A single cysteine lies among the helices of the MyD88 fragment targeted here, on a surface where hydrophobic side chains are interspersed with acidic ones. The binder was a 70-residue helical miniprotein. All structures and binding effects described below came from computation, and none from experiment.

Target sequence: MLPLAALNMRVRRRLSLFLNVRTQVAADWTALAEEMDFEYLEIRQLETQADPTGRLLDAWQGRPGASVGRLLELLTKLGRDDVLLELGPSIEEDCQKYIAAALEHHHHHH

Starting binder sequence: MSDEEDEDLDELEEFLDEFLRFLPLMMKILERHARRSSDDPDNPNDPEEDRLETLAELYDSVEELRDRLR

Here is the predicted structure of the unmutated complex.
């Protein structure tokens, strides 16, 4: 599973820009928090933060099942393909770097 | 073959399996977006169609690597 810590700051900042905005027609960070099984009072506490999406991801990172892949599944479920279109190239690039590093480690172990 | 190499390869195989799950999701999303862009006759070169081709090539490369690890 690709860990949330693999997301660079540019990706996380863009995610916040998309999800911190409250709209009547698109799911926001609170819908995401509900899918992550956060309790109502936890969501209300996060709502007091300057960057609730960022704080949500920080809190989720320590829970079982938290991953970039799961995040993308939830965003797809919530109808937020716009977020995936924006962030996809950066996530793909990060994954390719991980694979290259892992292959270098394996190759040099011989 | 060392036990350390076996563990490293198992971790890489698991990562590749997850990546192979992620890439088709991205390709499907890009296909939907590209179809909407192709309704514009004044934009024949869609960068997202180039992305689809790149992702398809990446998928094949990752799948080949994953299969070699099995």
């Amino acid at each position: 599973m690709l860990p949330l810590a693999a997301l660079n700051m540019r990706v996380r900042r863009r995610l916040s820009l998309f999800l911190n905005v409250r709209t009547q027609v698109a799911a926001d960070w609170t819908a995401l928090a509900e899918e992550m099984d956060f309790e109502y009072l936890e969501i209300r506490q996060l709502e007091t933060q300057a960057d609730p999406t960022g704080r949500l991801l920080d809190a989720w990172q320590g829970r079982p099942g938290a991953s970039v892949g799961r995040l993308l599944e939830l965003l797809t479920k919530l109808g937020r393909d716009d977020v995936l279109l924006e962030l996809g190239p950066s996530i793909e690039e990060d994954c390719q770097k991980y694979i290259a590093a892992a292959l270098e480690h394996h190759h040099h172990h011989h | 073959m060392s036990d350390e190499e076996d563990e490293d390869l198992d971790e890489l195989e698991e990562f590749l399996d997850e990546f192979l799950r992620f890439l088709p999701l991205m390709m499907k999303i890009l296909e939907r977006h590209a179809r909407r862009s192709s309704d514009d006759p004044d934009n024949p070169n869609d960068p997202e169609e180039d992305r689809l081709e790149t992702l398809a090539e990446l998928y094949d490369s990752v799948e080949e690597l994953r299969d070699r690890l099995r």

The binder's first helix ran from the target's terminal histidines, apparently a purification tag, past target C95 and I99 to D81 and L85. Its second helix touched target P89, E92, Q96 and L103. Each candidate carried binder substitutions made on the reference, the best design up to that point.

The first candidate, E5→R with I29→Y, was a far poorer predicted binder than the start. E5 had hydrogen-bonded to target H110, and I29 had rested against target D81, L84 and L85. Charge reversal or aromatic bulk could have been responsible, but no reliable pose emerged to distinguish them.

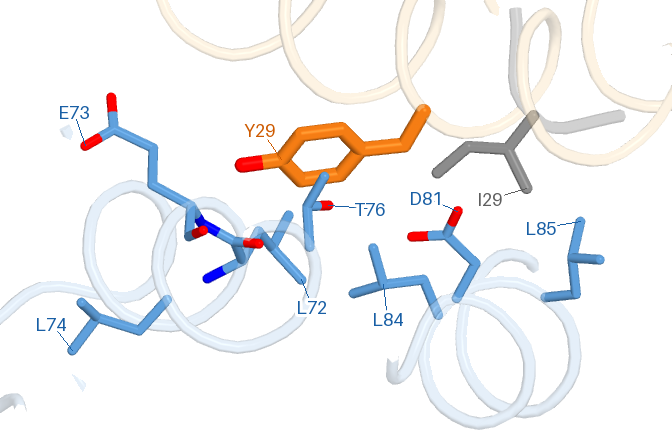
I29→Y near target D81, L84 and L85, with the old side chain gray, the new one orange and target residues blue. Throughout, dashed lines are the polar contacts of just the one model drawn; a bond that most other predictions lack is treated as absent in the text.

Combining D8→Q, F19→Q and R32→V also gave a far poorer predicted binder, again without a dependable pose. D8 had hydrogen-bonded to target H105, F19 had covered target C95 and I99, and R32 had paired with target D81. Losing a hydrophobic ring and a salt bridge together was plausibly costly.

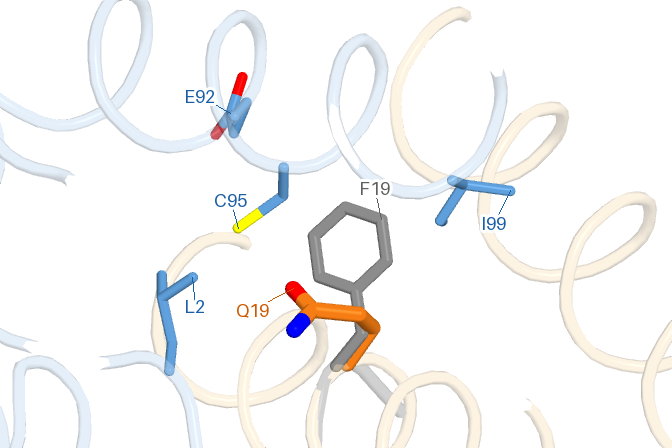
F19→Q, laid onto the earlier design's pose, with target L2, E92, C95 and I99.

F15→M, in the first helix, produced a far better predicted binder and became the reference. The phenylalanine had touched target L2, C95, Y98 and I99, whereas methionine lay against M1, L2 and Y98. Binder E18 also gained hydrogen bonds to target S67 and the G69 backbone, suggesting that the slimmer, flexible side chain let the helix settle more favorably.

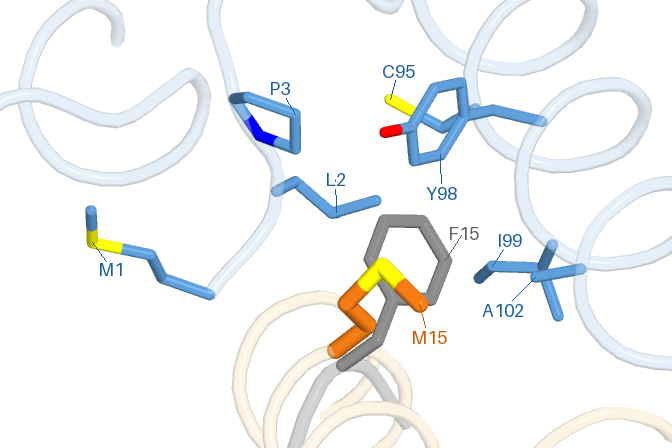
F15→M among target M1, L2, C95, Y98 and I99.

D8→E left predicted binding essentially unchanged and was not kept. In the new reference the aspartate only grazed target H106, and the longer glutamate reached it with a hydrogen bond. The loss of a salt bridge between binder R21 and target E73 may have offset that gain.

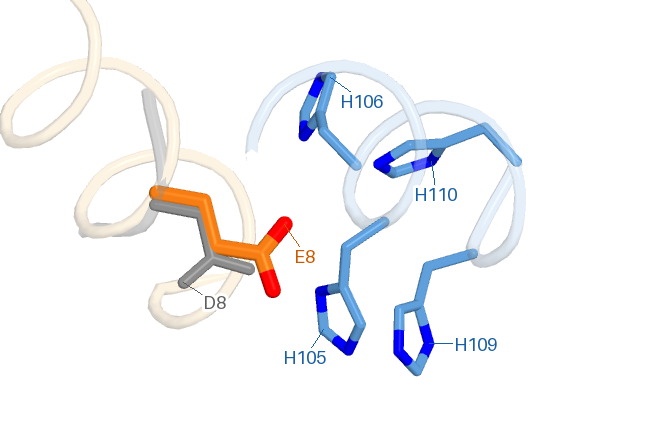
D8→E beside target H105, H106 and H110.

With E18→W, F22→L and M26→I, the candidate was a far poorer predicted binder and could not be placed reliably. E18 had hydrogen-bonded to target S67 and the backbone of L2 and G69. F22 had nestled among target L2, V68, G69, L72 and C95, and M26 had met target L84 and G88. Any of these fits might have been spoiled.

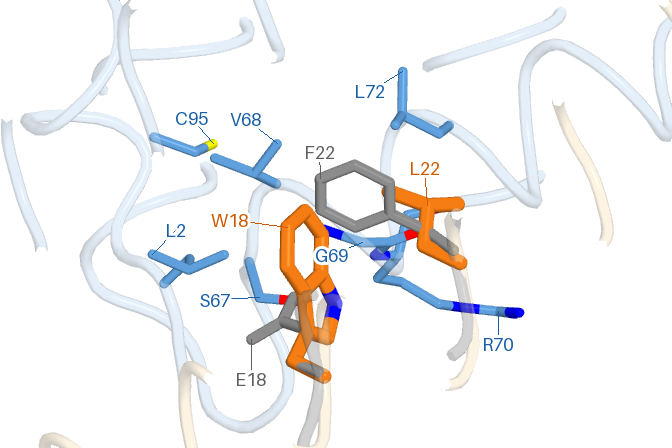
E18→W and F22→L, laid onto the earlier design's pose, near target L2, S67, G69 and L72.

I29→A together with D46→R made a better predicted binder, which replaced the reference. Alanine still touched target D81 and L84 but gave up L85, while binder M26 gained target L72 and binder L58 gained target E92. A smaller side chain may have allowed a closer approach. Loop position 46 made no lasting contact, although extra positive charge near an acidic surface could also have helped.

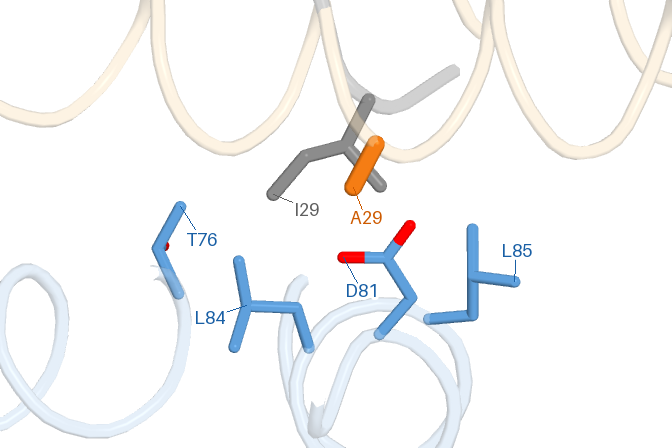
I29→A facing target D81, L84 and L85.

The candidate bearing E7→R, D8→E and L12→I was a better predicted binder and was carried forward. E8 hydrogen-bonded to target H106 and H110, and I12 kept the leucine's contacts with target A102 and L103 but not H106. Position 7 stayed clear of the target. Since D8→E alone had been neutral, the gain presumably involved the other substitutions or the altered background.

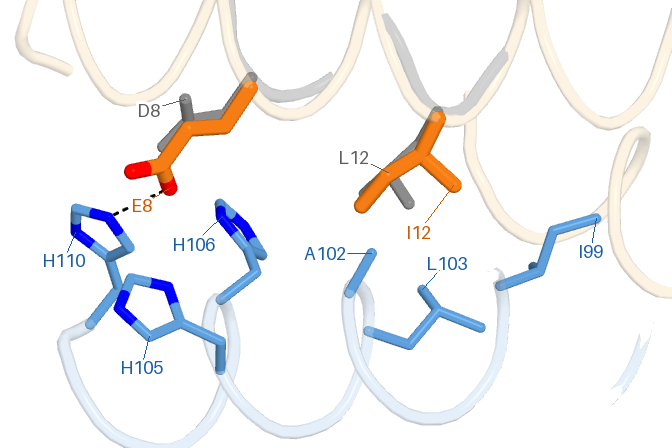
L12→I and D8→E with target A102, L103, H106 and H110.

F19→L, L23→Y and S61→A yielded a far poorer predicted binder. Leucine at 19 retained target E92, Q96 and I99 but no longer reached C95, and tyrosine at 23 lost the leucine's contact with E92. A61, in the second helix, picked up target Q96, apparently too little to compensate for thinner packing at the center.

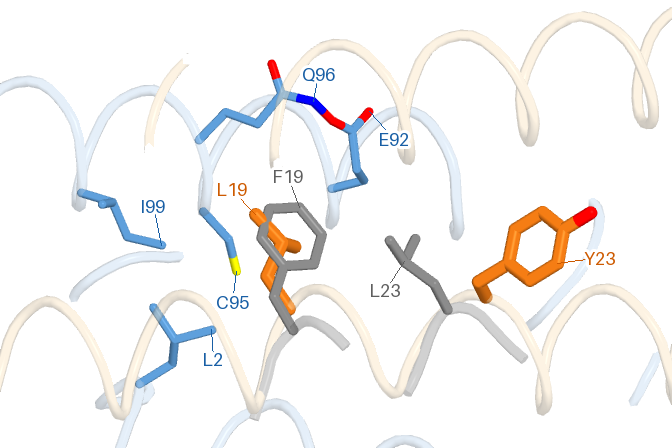
F19→L and L23→Y near target E92, C95, Q96 and I99.

Pairing I12→Y with F22→V likewise resulted in a far poorer predicted binder. Tyrosine added target I99 to its neighbors, but valine kept only L72 of the target pocket that F22 had filled, and binder M26 lost target L72 and L84. An underfilled pocket was a likely cause, though crowding at position 12 was not excluded.

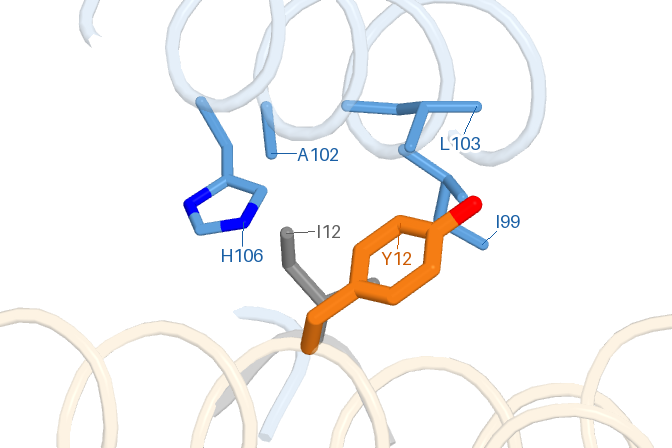
I12→Y against target I99, A102 and L103.

L30→S with E31→R made no appreciable difference to predicted binding, and the reference stood. Serine scarcely reached target L85, which the leucine had covered, and position 31 engaged nothing before or after. That peripheral hydrophobic contact seemed dispensable.

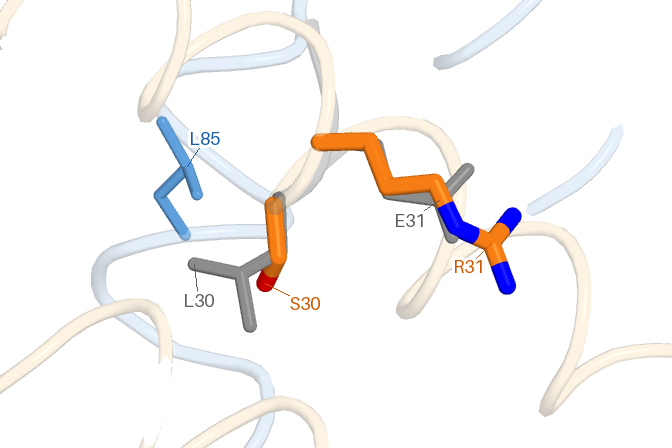
L30→S and E31→R near target L85.

After L9→I, the design was neither a better nor a poorer predicted binder, so leucine remained. Both isomers leaned on target H106, which appeared indifferent to their branching.

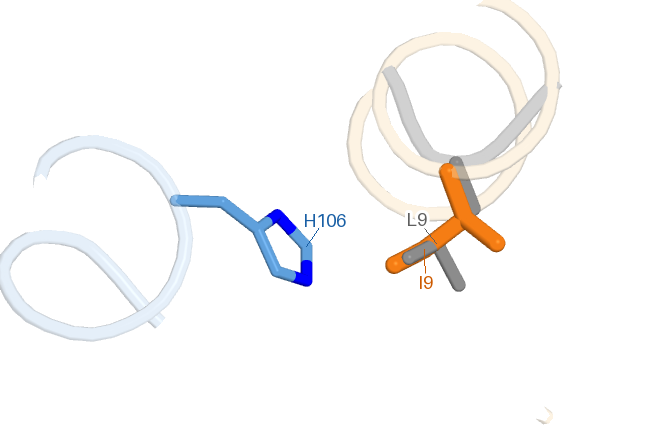
L9→I beside target H106.

A29→K gave a poorer predicted binder. Lysine added a hydrogen bond to target T76 and a salt bridge with target D81, yet binder L25 lost target L72 and E73, and binder M26 also lost L72. The long side chain probably gained its polar contacts at the expense of neighboring packing, consistent with the earlier results for tyrosine and alanine here.

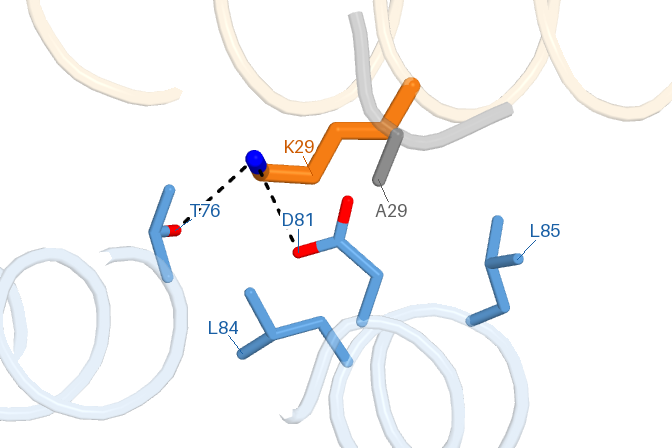
A29→K among target T76, D81, L84 and L85.

A candidate carrying E5→G, R21→L and L23→Y was also a poorer predicted binder. Glycine largely surrendered the glutamate's contacts with target H106 and H110, and may have loosened the helix. Position 21 made no steady contact either way. Y23 again failed to touch target E92, and binder R51 exchanged its salt bridge with E92 for contacts with target L85.

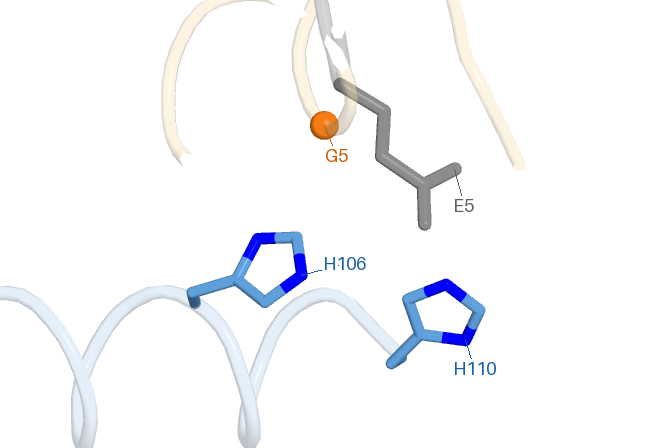
E5→G near target H106 and H110.

E18→Y on its own made a far poorer predicted binder. The hydrogen bonds to target S67 and the backbone of L2 and G69 disappeared, and the ring lay against target L2 and A6 in a shifted pose. Binder E5 and E8 also lost contacts with the histidine tail. The compact carboxylate had probably held the helix in register, a role that a bulky ring could not fill.

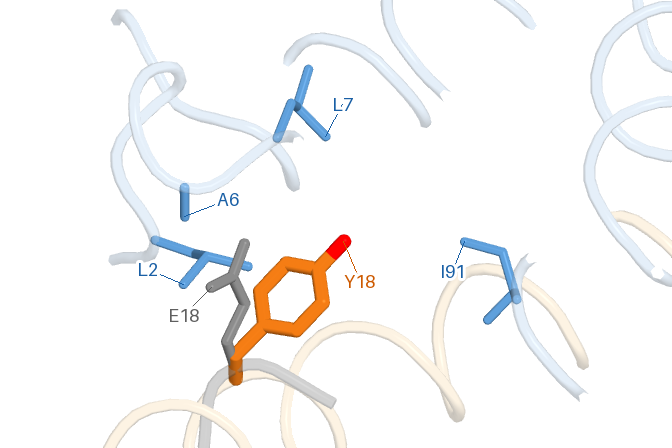
E18→Y, with the old binder laid onto the new pose, near target L2, A6, L7 and I91.

Bringing together E5→G, F19→L and L23→Y led to a far poorer predicted binder. G5 only brushed the target histidines, Y23 lacked a steady partner, and binder R51 left target P89 and E92 for E86. L19 touched the same target residues as F19, so its contacts did not explain the larger decline. Comparison with the earlier candidate containing G5 and Y23 nevertheless suggested that the ring at 19 mattered.

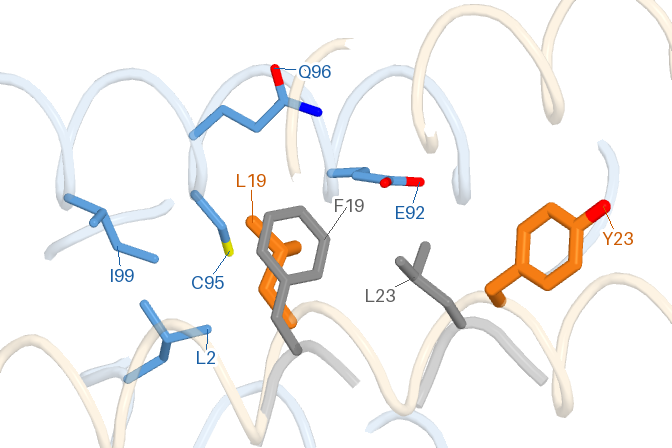
F19→L and L23→Y with target L2, E92, C95 and I99.

Predicted binding held level with L20→M, R21→L and E64→A, which were not adopted. None of these positions steadily touched the target in either design, which probably explained the tolerance.

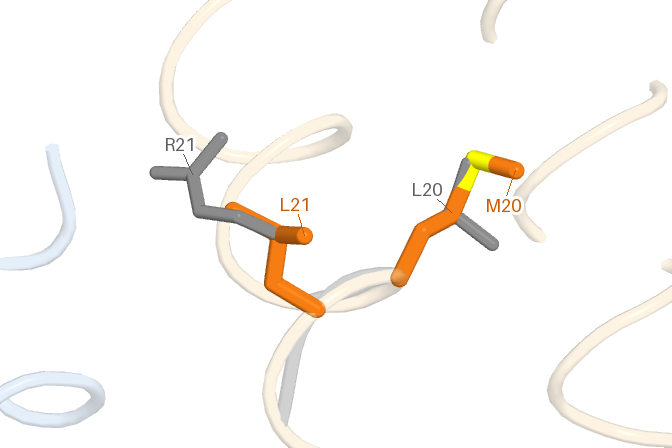
L20→M and R21→L, with no target residue close enough to be drawn.

L25→I, H33→R and P47→A gave an equivalent predicted binder, leaving the reference in place. Isoleucine kept target E73 but lost L72, arginine took over the histidine's contact with target L85, and position 47 remained out of reach. These edge contacts seemed to accommodate modest changes.

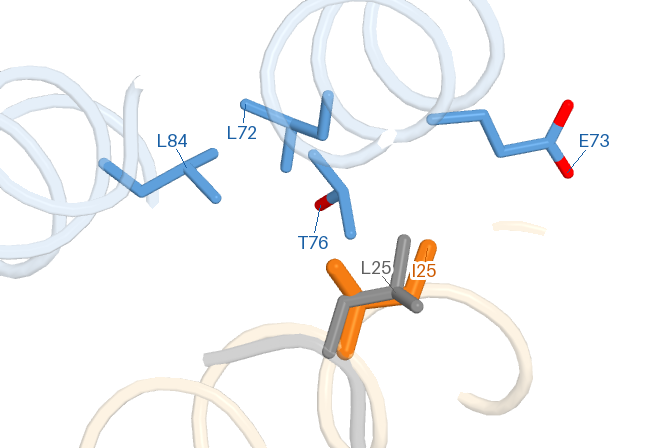
L25→I near target L72, E73 and T76.

The combination of L25→K, M26→Y and R51→N was a far poorer predicted binder. K25 formed a salt bridge with target E73, and Y26 spread across target L84, L85, G88, P89 and E92, but both lost L72. N51 gave up the arginine's contact with target P89 and its salt bridge with E92. Binder F19 and L65 lost target I99 and L103, respectively, hinting that the disturbance extended along the interface.

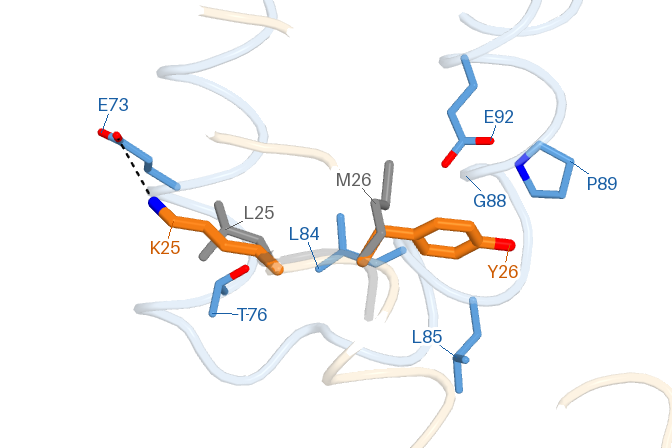
M26→Y and L25→K with target E73, L84, G88 and E92.

The best design overall was therefore the seventh candidate, a far better predicted binder than the start, with a confidently modelled interface. It carried E7→R, D8→E, L12→I, F15→M, I29→A and D46→R.

Final binder sequence: MSDEEDRELDEIEEMLDEFLRFLPLMMKALERHARRSSDDPDNPNRPEEDRLETLAELYDSVEELRDRLR

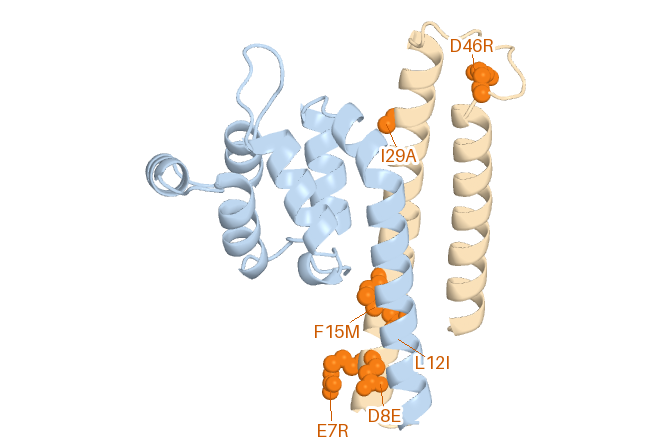
The final complex, with the target pale blue, the binder pale orange and side chains that differ from the start as orange spheres.

For this target, the predictions favored a helix with a closely fitted hydrophobic center and one polar anchor. The clearest preferences, each tested alone, were methionine over phenylalanine at binder position 15, beside target M1, L2 and Y98; glutamate over tyrosine at 18, bonding to target S67 and nearby backbone; and alanine over lysine at 29, facing target D81 and L84. Combined substitutions suggested keeping phenylalanine at 19 and 22 around target C95, aliphatic side chains at 12 and 23, methionine at 26 against target L72 and L84, and arginines at 32 and 51 opposite target D81 and E92. Positions 9, 30 and 33 were more forgiving, and the contacts of E5 and E8 deserved caution because the histidine tail would be absent from native MyD88. The changes to avoid were shrinking the central phenylalanines, placing bulky rings at 18, 23, 26 or 29, and adding salt bridges at the cost of packing against target L72.